# Antibody mutations at the surface of Ribonuclease P protein component 1

The target is Ribonuclease P protein component 1: MITPQNILRHELTGLDVRVEQAQNQYLNGISGLVVRETRHMVFVKTGTGVKKVAKKGVIFRFTLPSGKRVDVTGAVLDMAPEKRINMRIKR

The starting antibody Fv, with heavy (HC) and light (LC) chains each numbered sequentially, is: VH: QVQLVQSGAELKKPGSSVKVSCKASGYDFLLHSMNWVKQAPGQGLEWIGRIYVLVGLTHYNQDFKDKATLTVDKSTNTAYMELSSLRSEDTAVYYCARKESSEFDDWGQGTLVTVSS VL: DIQMTQSPSTLSASVGDRVTITCKASENIYDELSWYQQKPGKAPKLLIYGASNLQTGVPSRFSGSGSGTDFTLTISSLQPDDFATYYCGQSYSRSYTFGQGTKVEVK

In silico complex, binder last:
């Protein structure tokens, strides 16, 4: 069960997401469904197509299945998904 | 146990600046944003801005973007807010507050800044 | 910016009363609204998050409802500890805003 406390160790595919703040302002407000995640990228299906969003330089707001919304600094996610799942997380 | 401990009260003259600190403990400082809130005497709450600690990205209330500067020292788990060109209207209690998810769940004790000639 | 308007600004009530405070957002904020309680000389304390979820340690006489633009905080039976100022706040936008506050005072 994904929670705000364990999201960093969870697969992101299937979560609703919004770019909350980005260093590249053209990325602000991109929102939709995470359809793929790679080492450096999150792919977001929007109403107009799939957008490729670099993890670094972005703050993501994920909506969890519970409805709770969590801001995650993308730099923390900037690694291979399988590596991230084993990452130690402090509360 | 989350704790946010702010620096002590400040008495300042108009035109000067002040830097308020907020030392965090009991959680992973890098994984959260730090927010600052103003409360003038007898008034409500006004959000000043936030800093995402790990990357240093800031966003300010438009009313404060030329007044406040937010920084962090990752090595000491301390957030700072600097207020410049102080005026009597800047007299207020200033709070730091942690955002767990979409809500401010932990607040510092507040720092009174008094600006008088 | 999203304006948050609370009513009433001041409310006189007695212990045992049902107290209702409203908060209206100038645009749709879905359920991203929180309620805070503040007593003199103290920092605000989170009561309700996500419009209707009770924060841990908050008495069950507090409840929140609403979505979209109209929200309500209800105290089902006011207790002496509940005389305080209450604020709503939205976190839907990147620029967080608070209502102006509602002071609940002894009648």
């Amino acid at each position: 069960m994904i929670t705000p406390q364990n999201i960093l160790r969870h697969e992101l595919t299937g979560l609703d997401v919004r770019v909350e703040q980005a260093q590249n302002q053209y990325l602000n407000g991109i929102s939709g469904l995470v359809v793929r995640e790679t080492r450096h990228m999150v792919f977001v299906k929007t109403g107009t197509g799939v957008k490729k969003v670099a993890k670094k330089g972005v703050i993501f707001r994920f909506t969890l299945p519970s409805g709770k919304r969590v801001d995650v600094t993308g730099a923390v996610l900037d690694m291979a998904p399988e590596k991230r799942i084993n990452m130690r997380i402090k509360r | 146990q989350v704790q946010l401990v702010q620096s002590g009260a400040e008495l300042k003259k108009p035109g000067s600046s002040v830097k308020v600190s907020c030392k965090a403990s009991g959680y992973d400082f890098l994984l959260h944003s730090m927010n600052w809130v103003k409360q003038a005497p007898g008034q409500g709450l006004e959000w000043i801005g936030r800093i995402y600690v790990l990357v240093g990205l800031t966003h300010y209330n438009q009313d404060f973007k030329d007044k406040a500067t937010l920084t962090v020292d990752k090595s000491t788990n301390t957030a700072y807010m600097e207020l410049s060109s102080l005026r009597s209207e800047d007299t207020a209690v200033y709070y730091c507050a942690r955002k767990e998810s979409s809500e401010f769940d932990d607040w510092g004790q507040g720092t009174l800044v008094t600006v008088s000639s | 910016d999203i304006q948050m308007t609370q009513s009433p600004s001041t409310l006189s009530a007695s212990v045992g009363d049902r107290v209702t405070i409203t908060c209206k957002a100038s645009e749709n904020i879905y359920d991203e609204l929180s309620w805070y309680q503040q007593k003199p000389g103290k920092a605000p304390k989170l009561l309700i998050y996500g419009a209707s979820n009770l924060q841990t340690g908050v008495p069950s006489r507090f409840s929140g409802s609403g979505s979209g633009t109209d929200f309500t905080l209800t105290i089902s039976s006011l207790q002496p500890d509940d005389f305080a100022t209450y604020y709503c706040g939205q976190s839907y936008s990147r620029s967080y805003t608070f209502g102006q506050g509602t002071k609940v005072e002894v009648k």

All structures and outcomes here are computed predictions, not experimental measurements.

## The target strand from R18 to Q21

Problem: HC T58 and LC Y92 make backbone hydrogen bonds to target Q21 and R18, respectively, and LC R94 rests against target E20. What happens with HC T58->S, LC Y92->W and LC R94->N together?

Solution: The candidate ranks lower, so the starting design remains the current lead. Both backbone bonds survive and LC W92 adds contacts with target R61 and R69, but LC N94 only grazes target E20. Losing a long, positive side chain beside that acid may be the cost, though the mutations are not separated.

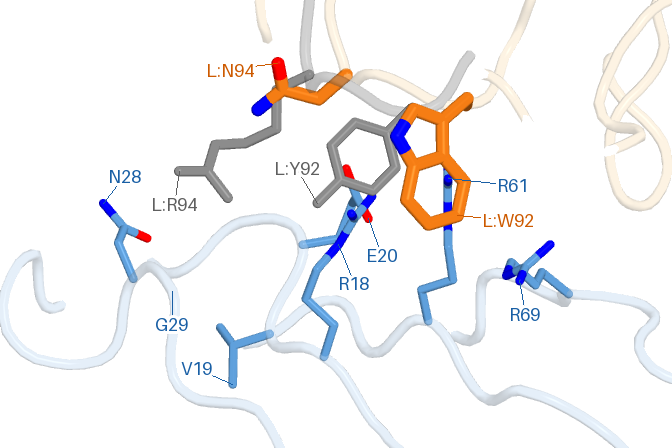
LC Y92->W and LC R94->N near target R18, E20, R61 and R69, with old side chains gray, new ones orange and target residues blue. Each close-up shows one of several predicted models, with close polar atoms joined by dashes; some don't hold up in repeat predictions, and the text doesn't count them.

Problem: HC R50 in CDR-H2 hydrogen-bonds to target Q21, while framework residue LC Y49 brushes target K68. How do HC R50->T and LC Y49->W fare?

Solution: The ranking holds about steady, and neither is kept. LC W49 lies against target G67 and K68, but HC T50 has no lasting contact and HC Y52 loses its hydrogen bond to target D71. The larger ring may offset those losses.

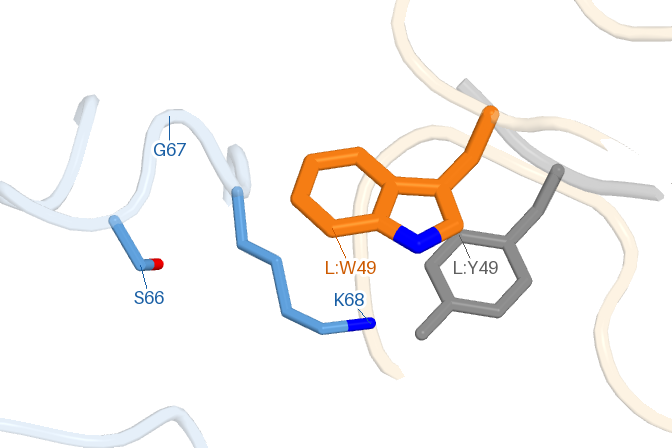
LC Y49->W beside target S66, G67 and K68.

Problem: What does HC R50->S do alone, replacing the same partner of target Q21?

Solution: The modelled interface deteriorates, and the mutation is dropped. The antibody cannot be placed reliably. Serine, like threonine, is probably too short to stand in for arginine, and here no second mutation could compensate.

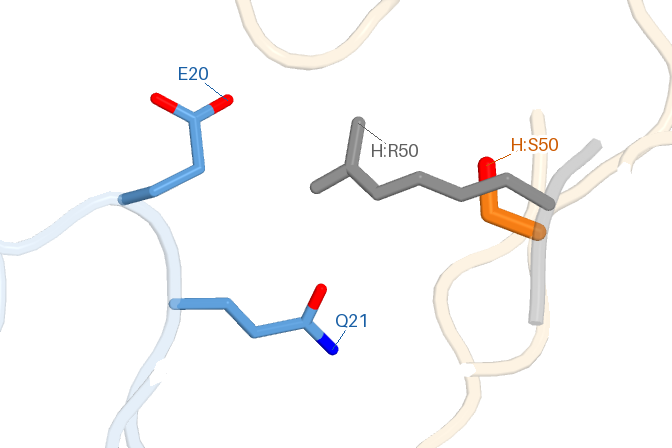
HC R50->S near target E20 and Q21.

## The heavy chain at target I59 and D71

Problem: HC Y52 covers target I59 and hydrogen-bonds to target D71. In CDR-H3, HC E100 hydrogen-bonds to target Q5 and forms a salt bridge with target R91. What follows from HC Y52->Q with HC E100->Q?

Solution: This candidate ranks far lower and is discarded. No dependable binding pose emerges. An aromatic ring and a negative charge disappear together, and either could matter.

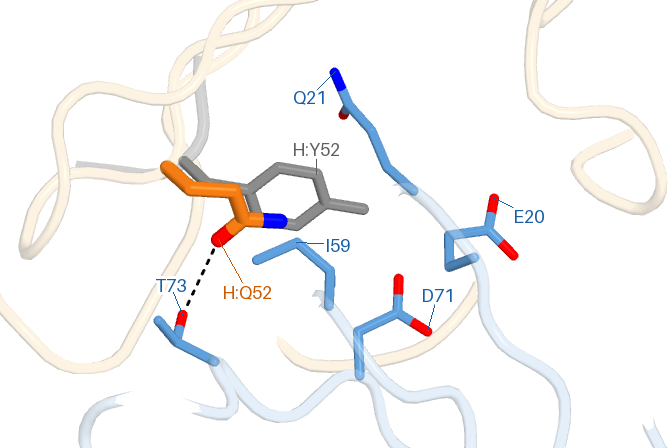
HC Y52->Q near target I59, D71 and T73.

Problem: HC Y52->V changes that tyrosine again, now with LC S91->H in CDR-L3, where the serine's backbone bonds to target R61. What is the result?

Solution: The modelled interface deteriorates sharply, leaving the current lead unchanged. The pose is again uncertain. Both candidates lacking HC Y52 suggest that its ring and hydroxyl suit the neighboring nonpolar and acidic target residues. Each carries a second mutation, however, and histidine may itself crowd CDR-L3.

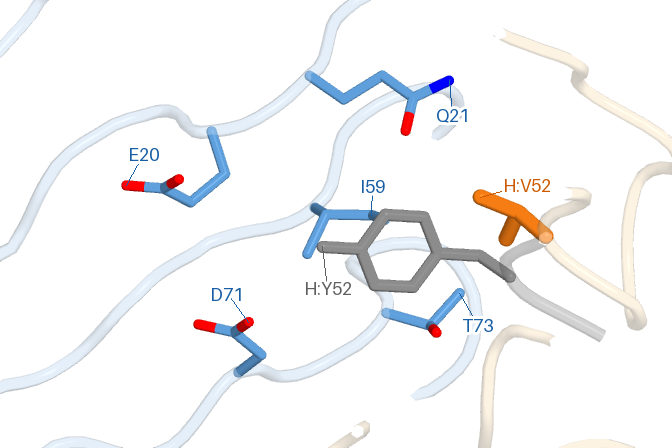
HC Y52->V near target I59, D71 and T73.

## The basic patch at target R61, K68 and R69

Problem: LC E32 in CDR-L1 forms salt bridges with target R61 and R69, also lying against the latter. HC D28 in CDR-H1 skims target K90 and R91. What do HC D28->N and LC E32->Y do?

Solution: The modelled interface improves, and this candidate becomes the current lead. LC Y32 rests on target R69 without the salt bridges, and HC N28 makes no stable contact. Aromatic rings pair well with arginine's flat, charged end, which may explain the gain, although neither mutation is tested alone.

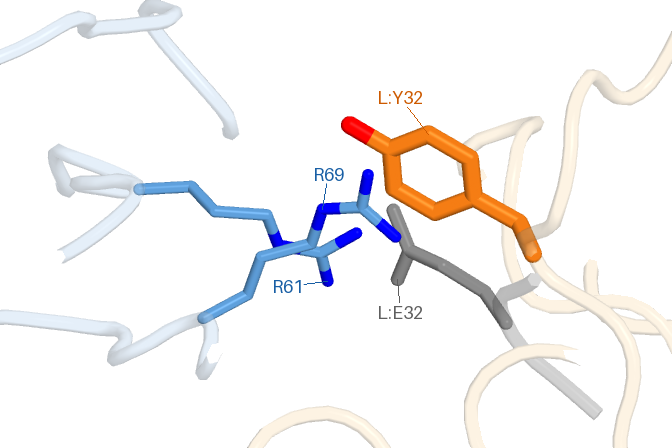
LC E32->Y beside target R61 and R69.

Problem: HC S102 in CDR-H3 hydrogen-bonds to the backbone of target R69, the residue that LC Y32 lies against. How does the antibody respond to HC S102->F and LC Y32->R?

Solution: It ranks much lower, and both mutations are dropped. No trustworthy pose is found. Arginine probably meets repulsion from the target's arginines, while phenylalanine removes a hydroxyl and may be too bulky.

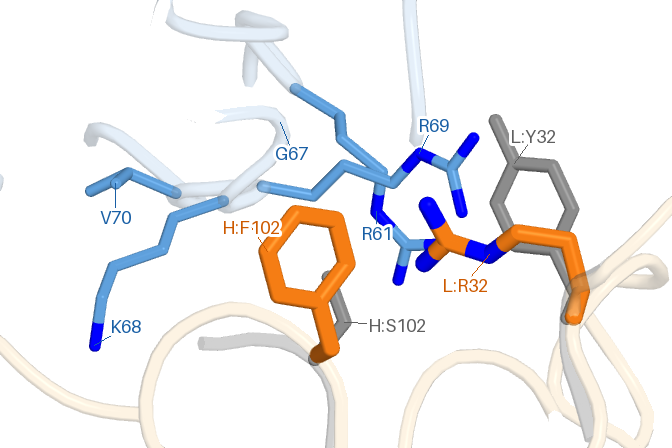
HC S102->F and LC Y32->R laid onto the current lead's pose, near target R61, K68 and R69.

Problem: HC S101 lightly touches target P4, K68 and R69, and LC D31 forms a salt bridge with target R69. What comes of HC S101->D with LC D31->Q?

Solution: There is little change in rank, and the current lead stays. HC D101 contacts target P4 and forms a salt bridge with target K68, while HC L31, H32 and E100 gain contacts with target R91. LC Q31 hardly reaches target R69, so gains and losses plausibly cancel.

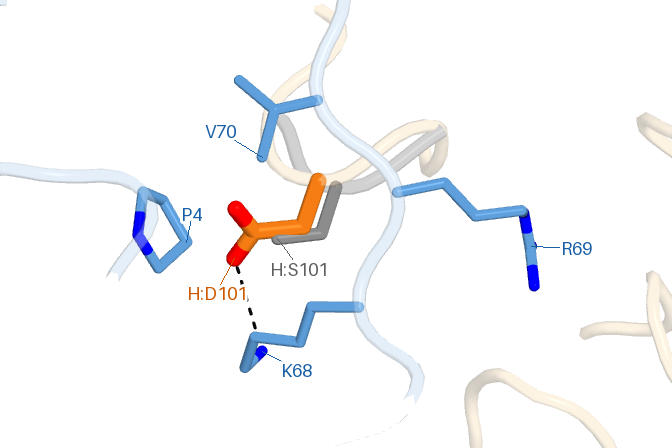
HC S101->D near target P4, K68 and R69.

Problem: LC D31->E lengthens the acid paired with target R69 by one carbon. What is the effect?

Solution: The candidate ranks lower and is set aside. Glutamate, like glutamine before it, makes only a glancing contact with target R69. The salt bridge seems to depend on aspartate's shorter geometry as well as its charge.

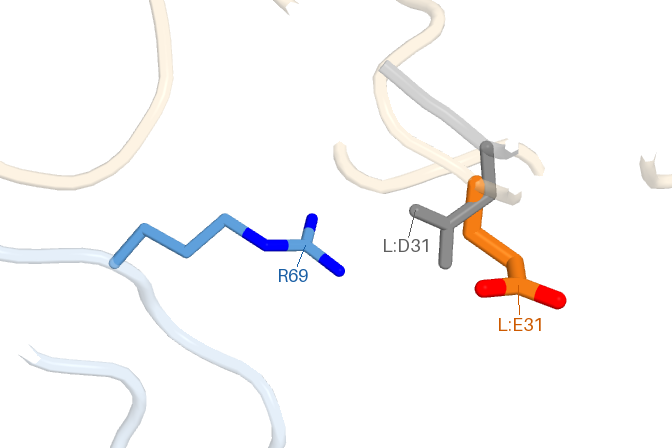
LC D31->E beside target R69.

Problem: HC S102 bonds to the backbone of target R69, and the backbone of LC Y92 bonds to target R18. Where do HC S102->D and LC Y92->R leave the design?

Solution: It ranks about level with the current lead, and neither is adopted. HC D102 keeps the backbone pairing with target R69 and adds a salt bridge to it. LC R92 keeps its backbone bond but brings positive charge close to target R18. Attraction and repulsion may balance.

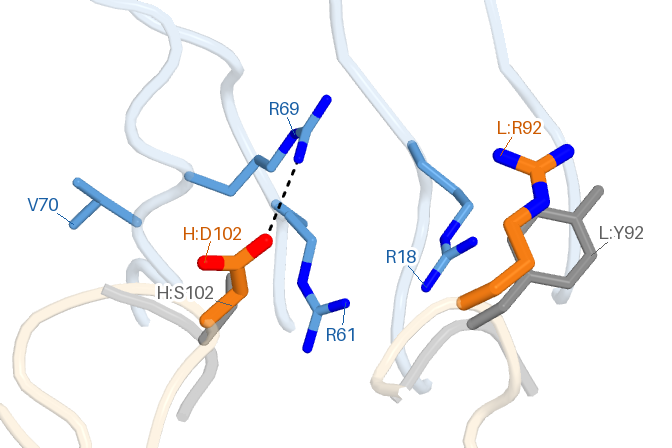
HC S102->D and LC Y92->R near target R18, R61 and R69.

## The loops and framework around the central strands

Problem: HC L57 in CDR-H2 sits against target Q21. What does HC L57->M change?

Solution: The candidate ranks higher and takes over as the current lead. Methionine keeps the contact with target Q21 and extends to Q23 in the adjoining target loop. Its longer, flexible side chain probably follows this surface better than branched leucine.

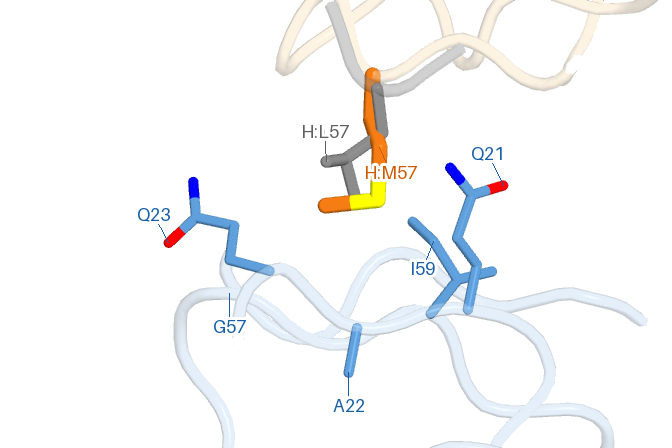
HC L57->M near target Q21, A22 and Q23.

Problem: In the current lead, LC Y32 lies against target R69 and hydrogen-bonds to it, while HC K99 and LC Q55 have no persistent target contacts. What happens with HC K99->G, LC Y32->W and LC Q55->E?

Solution: The modelled interface improves, and all three carry forward. LC W32 spans target R18, R61 and R69, and LC E55 in CDR-L2 forms a salt bridge with target K68. HC G99 touches nothing but removes a positive charge that started near target R61. HC S102 gains contact with that arginine, while HC R50 approaches it and loses its bond to target Q21. A broader ring and a more negative binder plausibly suit this basic patch, but the credit cannot be divided.

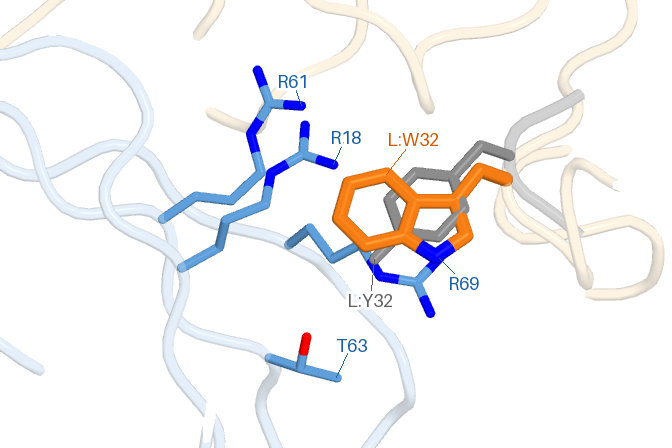
LC Y32->W among target R18, R61 and R69.

Problem: LC R94 in CDR-L3 lies along target E20 and hydrogen-bonds to its backbone. How does LC R94->H compare?

Solution: The ranking is essentially unchanged, so arginine stays. Histidine preserves both interactions, adds another hydrogen bond to target E20 and touches target R18. Unlike the earlier asparagine, it appears large enough to maintain this contact, but its additions bring no clear gain.

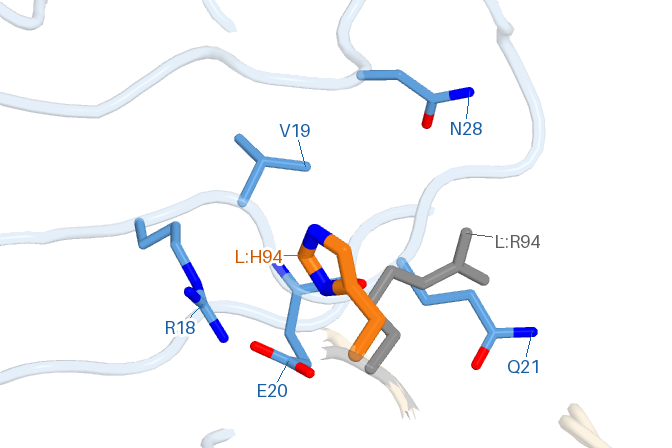
LC R94->H near target R18 and E20.

Problem: HC S102 now rests against target R61 and R69 and pairs with the latter's backbone. LC Y49 covers target G67 and K68. What do HC S102->R and LC Y49->N yield?

Solution: The modelled interface deteriorates, and the current lead stands. HC R102 forms salt bridges with target E20 and D71, but loses the backbone pairing and sits near positive target R61. LC N49 scarcely touches target K68, and LC W32 loses target R18. Crowding, repulsion or the missing ring could outweigh the new bridges.

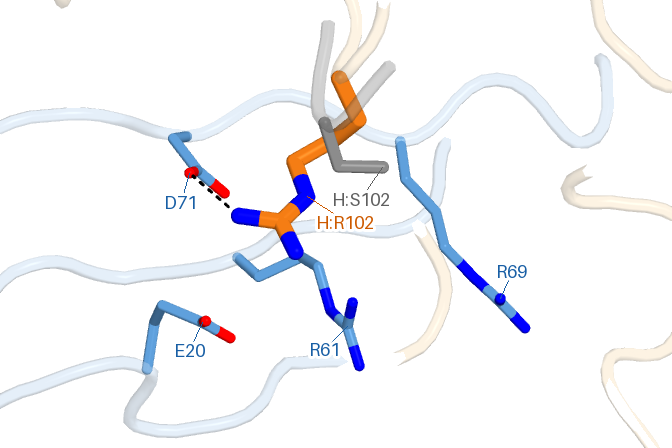
HC S102->R among target E20, R61, R69 and D71.

Problem: HC N28 now leans against target R91, near the C-terminus. What is the effect of HC N28->H?

Solution: The candidate ranks about the same and is not kept. Histidine contacts target K90 and R91 and hydrogen-bonds to their backbones. The chain end may be too mobile for these contacts to count for much.

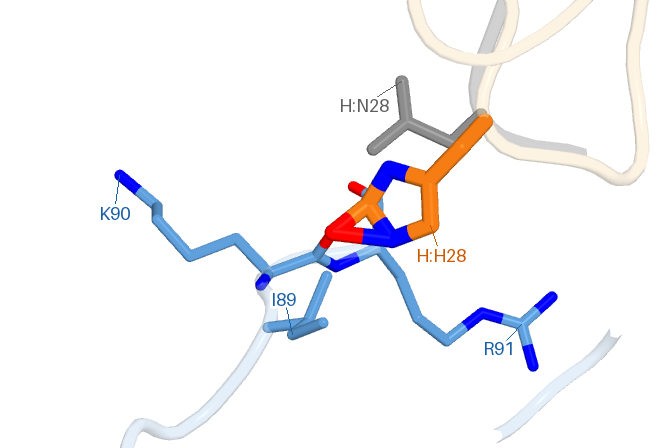
HC N28->H beside target I89, K90 and R91.

Problem: LC Y96 in CDR-L3 makes only a faint contact with target R61. What follows from LC Y96->L?

Solution: The candidate ranks higher and becomes the current lead. Leucine has no consistent target contact, but CDR-H3 rearranges. HC E100 gives up target Q5, settles against target K68 and V70, and pairs backbone to backbone with target D71. HC S102 loses its packing against target R61 and its backbone pairing with target R69. The benefit seems indirect, perhaps because the smaller side chain gives CDR-H3 room to shift.

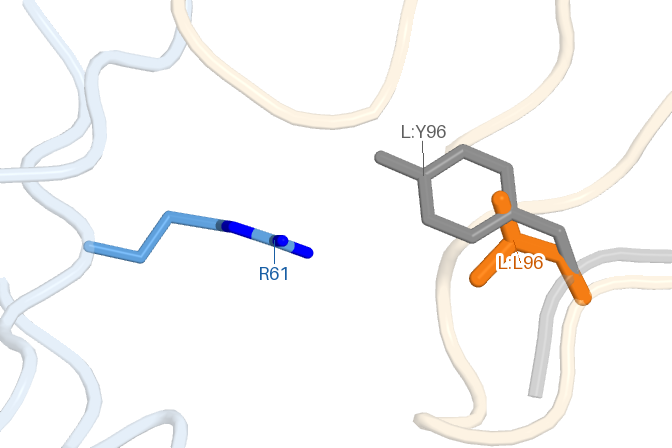
LC Y96->L near target R61.

## The whole interface

This last candidate is the best overall, ranking far higher than the start with a confidently predicted interface. It carries HC D28->N, HC L57->M, HC K99->G, LC E32->W (by way of tyrosine), LC Q55->E and LC Y96->L.

Its sequence is: VH: QVQLVQSGAELKKPGSSVKVSCKASGYNFLLHSMNWVKQAPGQGLEWIGRIYVLVGMTHYNQDFKDKATLTVDKSTNTAYMELSSLRSEDTAVYYCARGESSEFDDWGQGTLVTVSS VL: DIQMTQSPSTLSASVGDRVTITCKASENIYDWLSWYQQKPGKAPKLLIYGASNLETGVPSRFSGSGSGTDFTLTISSLQPDDFATYYCGQSYSRSLTFGQGTKVEVK

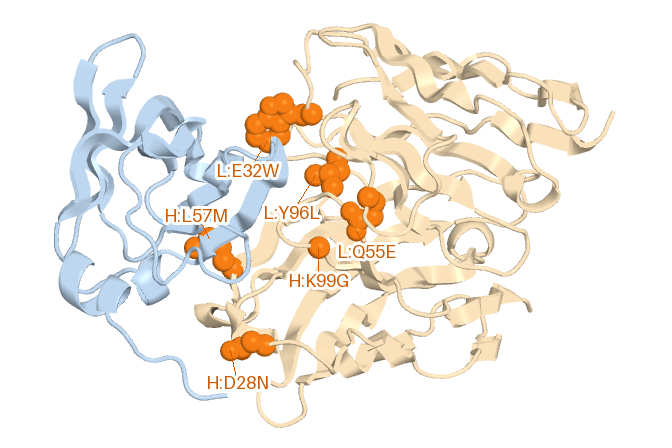
The final complex, with the target pale blue, the binder pale orange and side chains that differ from the start as orange spheres.

## What the target wants from a binder

At the target's basic patch, the predictions favor a broad aromatic ring at LC 32 across R18, R61 and R69, flanked by acids. Aspartate at LC 31 pairs with target R69 and glutamate at LC 55 with target K68, which also meets an aromatic side chain at LC 49.

On the heavy chain, they favor keeping HC Y52 over target I59 and D71, and the long HC R50, which ends up in a salt bridge with target E20. Methionine suits HC 57 beside target Q21 and Q23. HC L31 supplies nonpolar contact with target L8 and V76, and HC V55 covers target T73.

CDR-H3 meets the target's central strands through HC E100 and the small, polar HC S101 and S102, and fares better with leucine than tyrosine at LC 96. Backbone bonds from HC T58, LC S91 and LC Y92 complete the site, with arginine or histidine at LC 94 against target E20.

The predictions disfavor a longer acid at LC 31 and serine at HC 50. Paired mutations also argue, less certainly, against replacing HC Y52, putting bulk at HC 102 or adding positive charge among the target's arginines. Extra contacts alone, as at the target's C-terminus, need not raise predicted affinity.